# Editing a nanobody against a universal stress protein

We began with a nanobody of 113 residues that had no convincingly modelled position on its target, a universal stress protein from Paenibacillaceae. Every structure and outcome here was computed, and none came from an assay.

The target: MNYHHILAAYDGSKASEKALTHAVKIVGSHPGSRLTVAHVVTRLPYSLAGYGLVLTDGIQEKIQEYENTLLQQMTDKIESLPYASIAVLKGNAATAILEHATENNCDLIIIGNRGLGPIREWMLGSVSHEVVQQAKIPVLIIK

The starting nanobody: EVQLVESGGGVVQPGGSLRLSCVASRIDYSLETMAWYRQTPGNQRDWLATISIFGSTGYADSVKGRFTVSRDNAKNTVYLQMNSLRPEDTALYYCRDRNRFYWGQGTLVTVSS

Residues were numbered sequentially along each chain, without an antibody numbering scheme. Every edit was in the nanobody's binding loops, or CDRs, and each mutant was compared with the parent sequence, the best design up to that point.

## CDR2 and its neighbouring loops

In the model, T33R+F54W+S56V appeared to compromise binding. These edits enlarged one CDR1 and two CDR2 side chains, but neither design had a reliable placement, so no contact or single edit could be blamed.

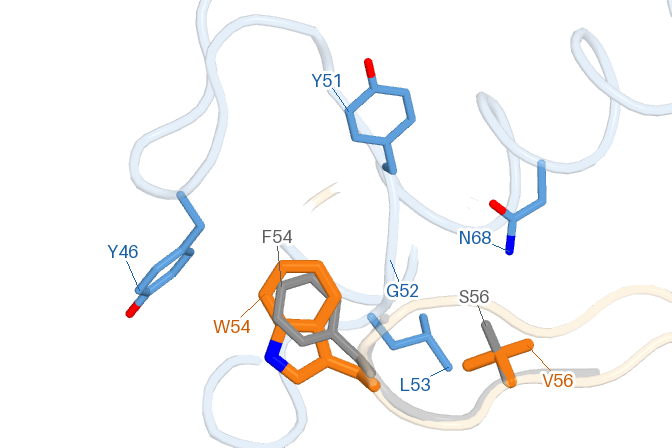
F54W and S56V (old side chains gray, new orange) with target Y46, Y51, L53 and N68 (blue), the old binder overlaid on the new pose. In every panel, a dashed line is a polar contact in that particular model; the text follows the consensus of the predictions, so the two can differ.

For T57S, predicted binding was level with the parent sequence. This CDR2 edit removed a methyl group and kept the hydroxyl. The placement stayed uncertain, and we kept threonine.

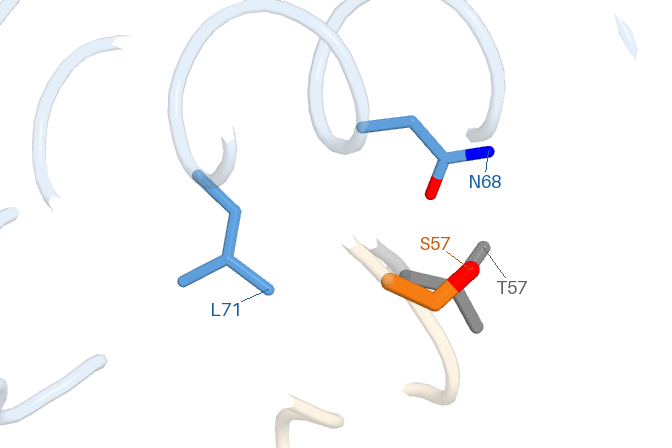
T57S with target N68 and L71.

Predicted binding after G55N was reduced. Asparagine allows less backbone freedom than glycine, which may have mattered in CDR2, though there were no dependable contacts to check.

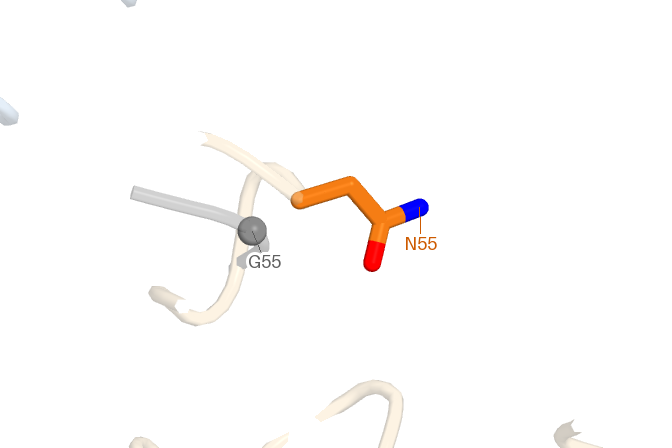
G55N, with no target residue near enough to draw.

The T57K mutant was predicted to lower affinity. Since serine had been tolerated here, lysine's length or positive charge may have been the difficulty, but the binding geometry remained unresolved.

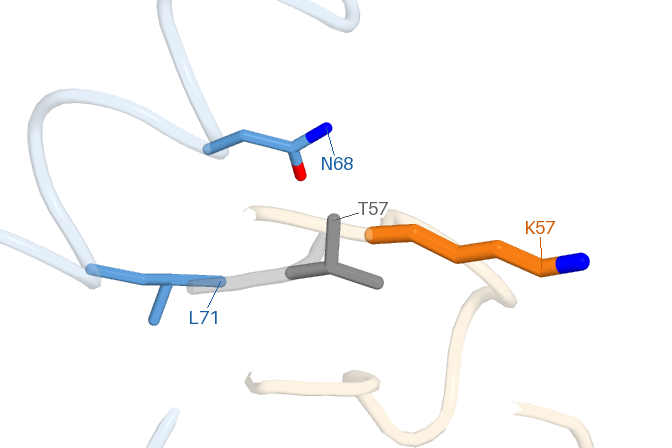
T57K with target N68 and L71.

With F54Q, modelled binding moved downward. A flexible amide replaced an aromatic ring in CDR2, perhaps sacrificing useful packing surface, although neither design was firmly placed.

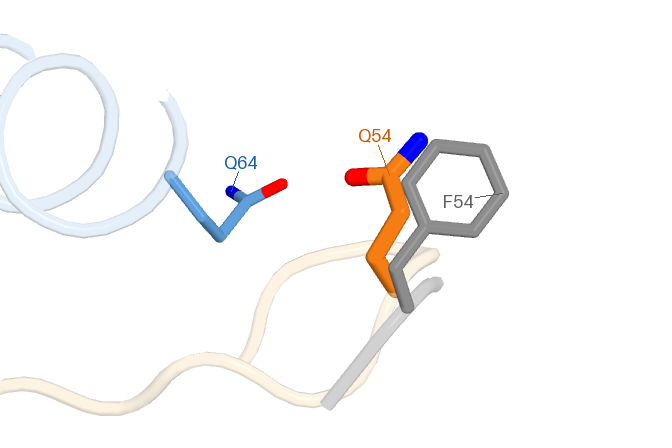
F54Q with target Q64, the old binder overlaid on the new pose.

By prediction, T50E would make binding weaker. It put a longer, negatively charged side chain at the start of CDR2, and no trustworthy contacts emerged to explain the loss.

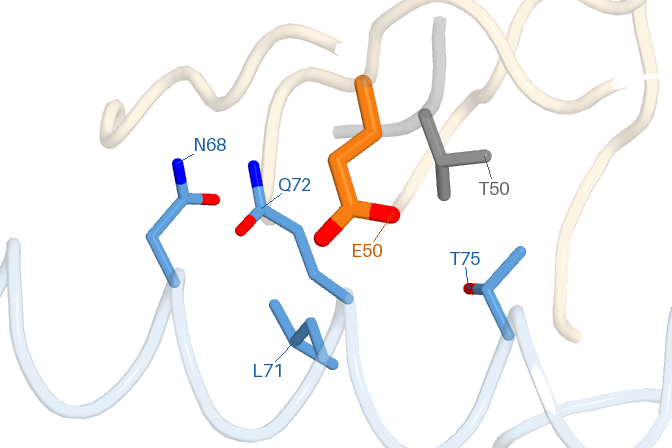
T50E with target N68, L71, Q72 and T75.

I51D+S52R+R98N appeared to impair binding in the model. CDR2 acquired two charges and CDR3 lost one. With the placement still unsettled, we could not separate their effects.

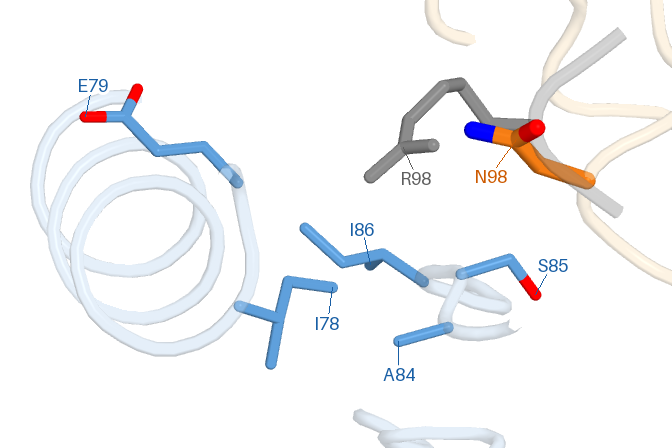
R98N with target I78, E79, A84, S85 and I86.

For G58T, the computed result was a loss relative to the parent sequence. A branched side chain replaced a CDR2 glycine, again without interpretable contacts. The starting design remained the parent sequence.

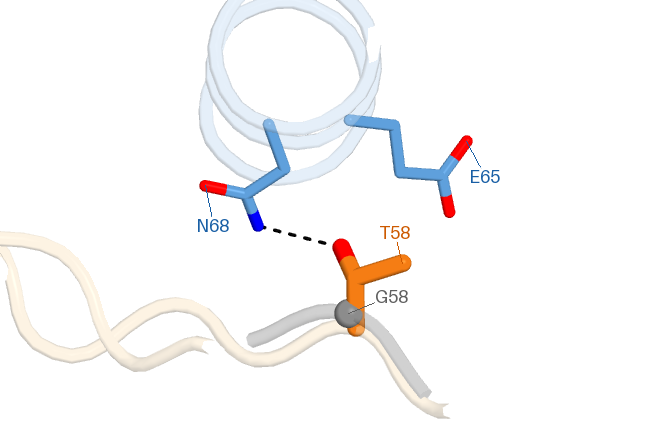
G58T with target E65 and N68, the old binder overlaid on the new pose.

## The loops and the target's A84–K90 strand

Predicted binding after N99S was improved. The nanobody now had a credible position, with this CDR3 serine just brushing S85 and I86 on a target strand. A smaller side chain may have let the loop approach, though such light contact explained little. We carried N99S forward.

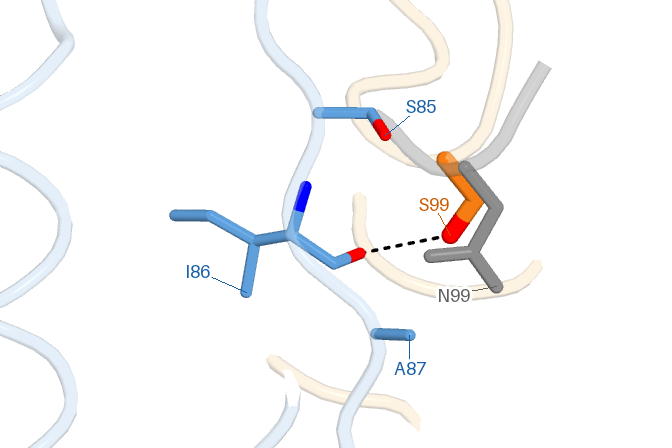
N99S with target S85, I86 and A87.

The S56A+R98L+F101L mutant was predicted to enhance affinity greatly. In CDR2, S56 had rested against E67, N68 and L71 of a target helix, whereas alanine touched only E67. In CDR3, L98 gave up arginine's hydrogen bond to the target's A84 backbone but kept the main-chain bond with I86. Nearby, F101 had lain against target R34 and Y83, and leucine instead covered Y83, A84 and S85.

The leucines may have fitted the strand more closely, but no edit was tested alone, so the credit stayed with the group. All three entered the parent sequence.

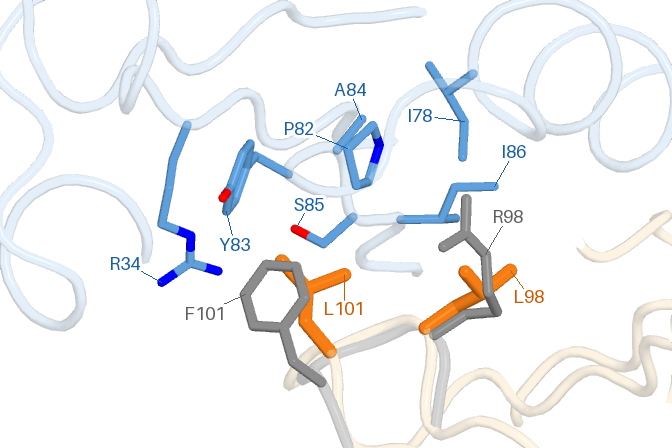
R98L and F101L with target R34, I78 and P82 through I86.

With I53Q, modelled binding moved upward. Isoleucine at this CDR2 position had leaned on the target's V88, while glutamine hydrogen-bonded to that residue's backbone. An exposed strand edge offers unpaired polar groups, which plausibly explained the preference for an amide. We kept Q53.

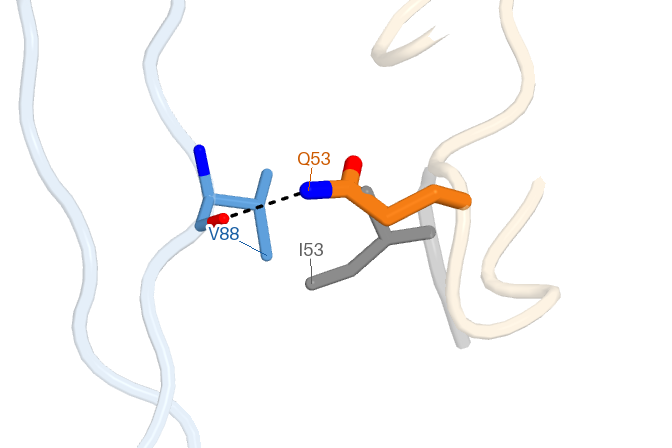
I53Q with target V88.

By prediction, T50Q+S52T+L98F would make binding much weaker. T50 had packed against target L71, S52 against V88, and L98 had paired its backbone with I86. With all three enlarged, the nanobody lost its defined position. Crowding was a reasonable guess, though we could not say at which site.

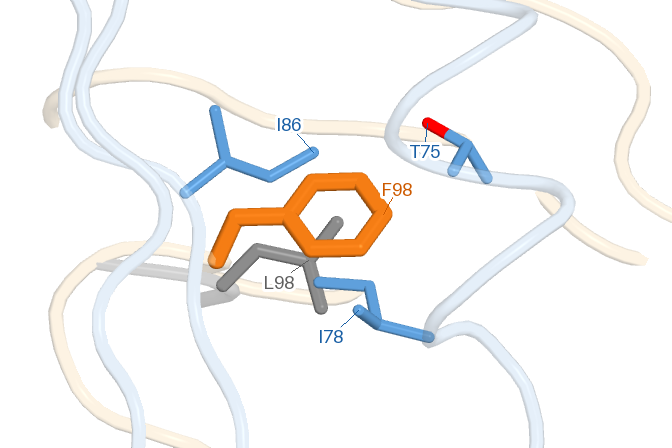
L98F with target T75, I78 and I86.

## CDR3 and the target around Y83

L101Y appeared to compromise modelled binding. Leucine had covered target Y83, A84 and S85. Tyrosine packed against R34, Y83 and A84, and hydrogen-bonded to R34 and the Y83 backbone.

Elsewhere, the nanobody's R96 gained a bond to the target's A84 backbone. In the framework, however, Y37 lost its bond to the target's E79 backbone, and W47 lost contact with E79 while gaining Q72. The larger ring may have shifted the whole nanobody, at a cost that new hydrogen bonds did not repay.

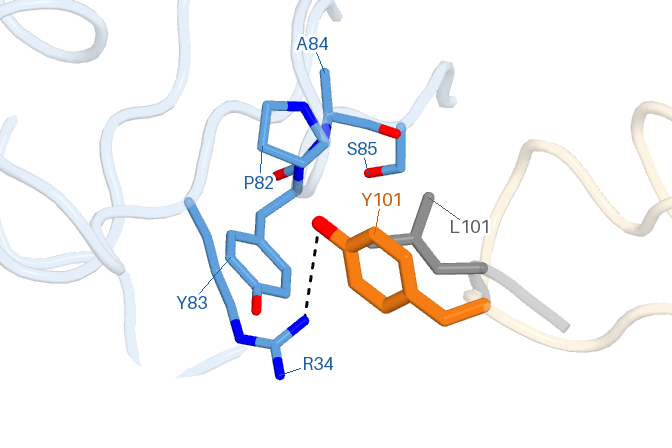
L101Y with target R34 and P82 through S85.

For R96I, the computed result was a large loss relative to the parent sequence. This CDR3 arginine had only grazed target E79, L81 and P82, yet isoleucine left no reliable placement. Those faint contacts did not explain the drop. Arginine may have complemented the acidic E79 or supported the loop's shape.

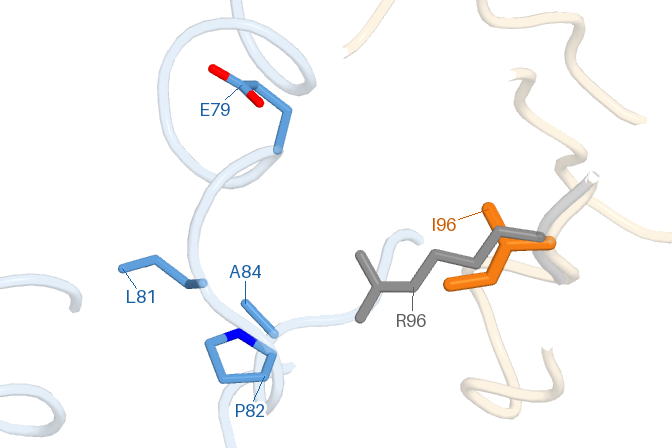
R96I with target E79, L81, P82 and A84, the mutant overlaid on the earlier design's pose.

## The tip of CDR2

Predicted binding after F54Y was essentially unchanged. Both rings lay against target V41, V88 and K90, suggesting that the ring did the work and the hydroxyl added little. That also fitted the earlier loss with glutamine. We kept phenylalanine.

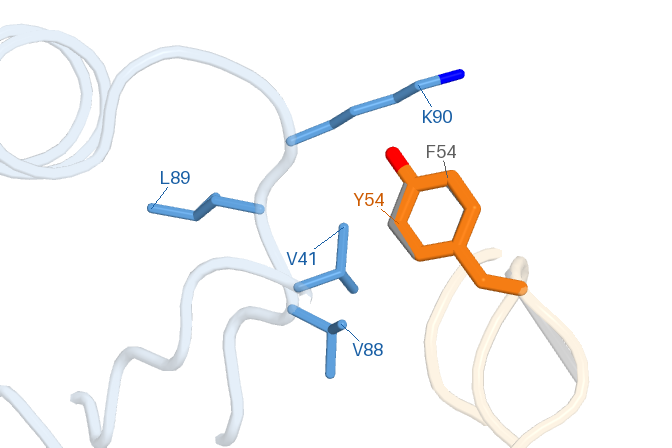
F54Y with target V41, V88, L89 and K90.

The G55D mutant was predicted to preserve affinity. Glycine had skimmed Q64 and N68 on the target helix, and aspartate formed a backbone hydrogen bond to Q64 without a net benefit. Glycine was evidently not essential in this parent sequence, despite the earlier result with asparagine, but we retained it.

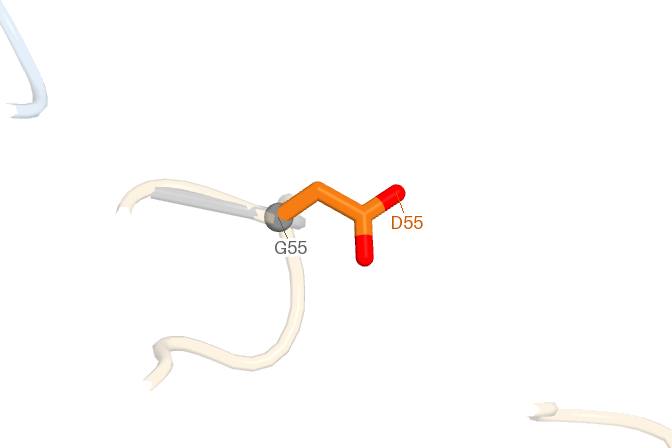
G55D, with no target residue near enough to draw.

## The CDR3 backbone

With L98P, modelled binding moved sharply downward. The main-chain hydrogen bond between L98 and target I86 gave way to an uncertain placement. Proline has no backbone NH and restricts the chain's shape, either of which could have broken the pairing that arginine and leucine both supported.

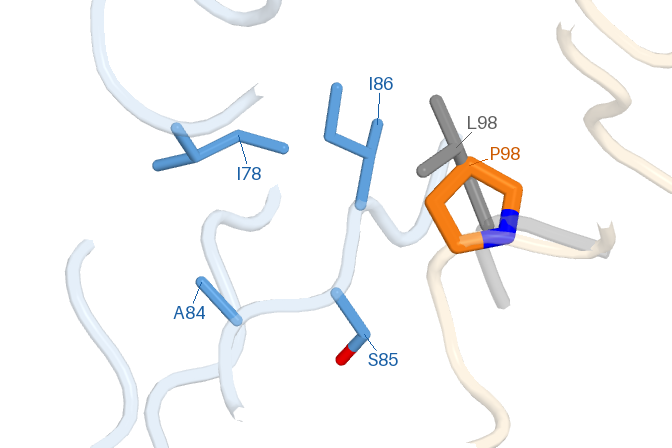
L98P with target I78, A84, S85 and I86, the mutant overlaid on the earlier design's pose.

By prediction, L101P would make binding far weaker. Leucine's packing on target Y83, A84 and S85 vanished, and proline found no stable partner. The nanobody's Y37 and S99 also lost hydrogen bonds to the backbones of E79 and I86, respectively. T50 gained a bond to target T75 and L98 packed against I86, but these apparently could not offset the disruption.

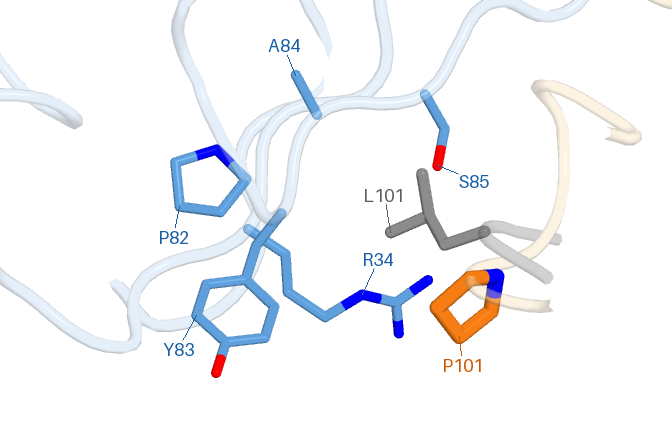
L101P with target R34 and P82 through S85.

## The whole interface

The best design overall carried I53Q+S56A+R98L+N99S+F101L. It had a confidently modelled interface and was predicted to bind far better than the start.

Its sequence: EVQLVESGGGVVQPGGSLRLSCVASRIDYSLETMAWYRQTPGNQRDWLATISQFGATGYADSVKGRFTVSRDNAKNTVYLQMNSLRPEDTALYYCRDLSRLYWGQGTLVTVSS

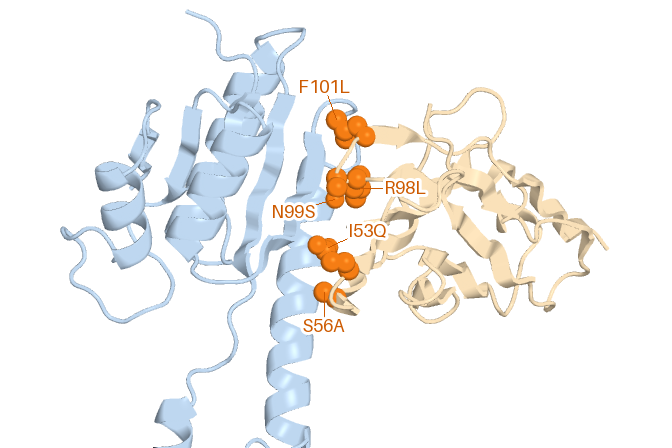
The final complex, with the target pale blue, the nanobody pale orange and side chains changed from the start as orange spheres.

The predictions favored a binder that met the target's exposed strand backbone with hydrogen bonds. The nanobody's L98 main chain and small, polar S99 engaged I86, while the Q53 amide engaged V88. Packing surrounded those bonds, with nanobody T33 on I86, S52 on V88, an aromatic ring at 54 on V41, V88 and K90, and leucine at 101 on Y83, A84 and S85.

The target helix provided the other surface. Small nanobody residues, T50 and A56, rested on L71, and A56 also on E67. The backbones of nanobody T57 and Y59 bonded to N68 and Q72. From the framework, W47 covered target T75 and E79, and Y37 bonded to the E79 backbone.

In the nanobody, the predictions favored keeping R96 and avoiding proline at 98 or 101, tyrosine at 101, and the joint enlargement of 50, 52 and 98. Glutamate at 50, glutamine at 54, asparagine at 55, lysine at 57 and threonine at 58 were also disfavored, though only before a clear placement emerged. An added hydrogen bond did not guarantee a predicted gain, particularly when contacts elsewhere were lost.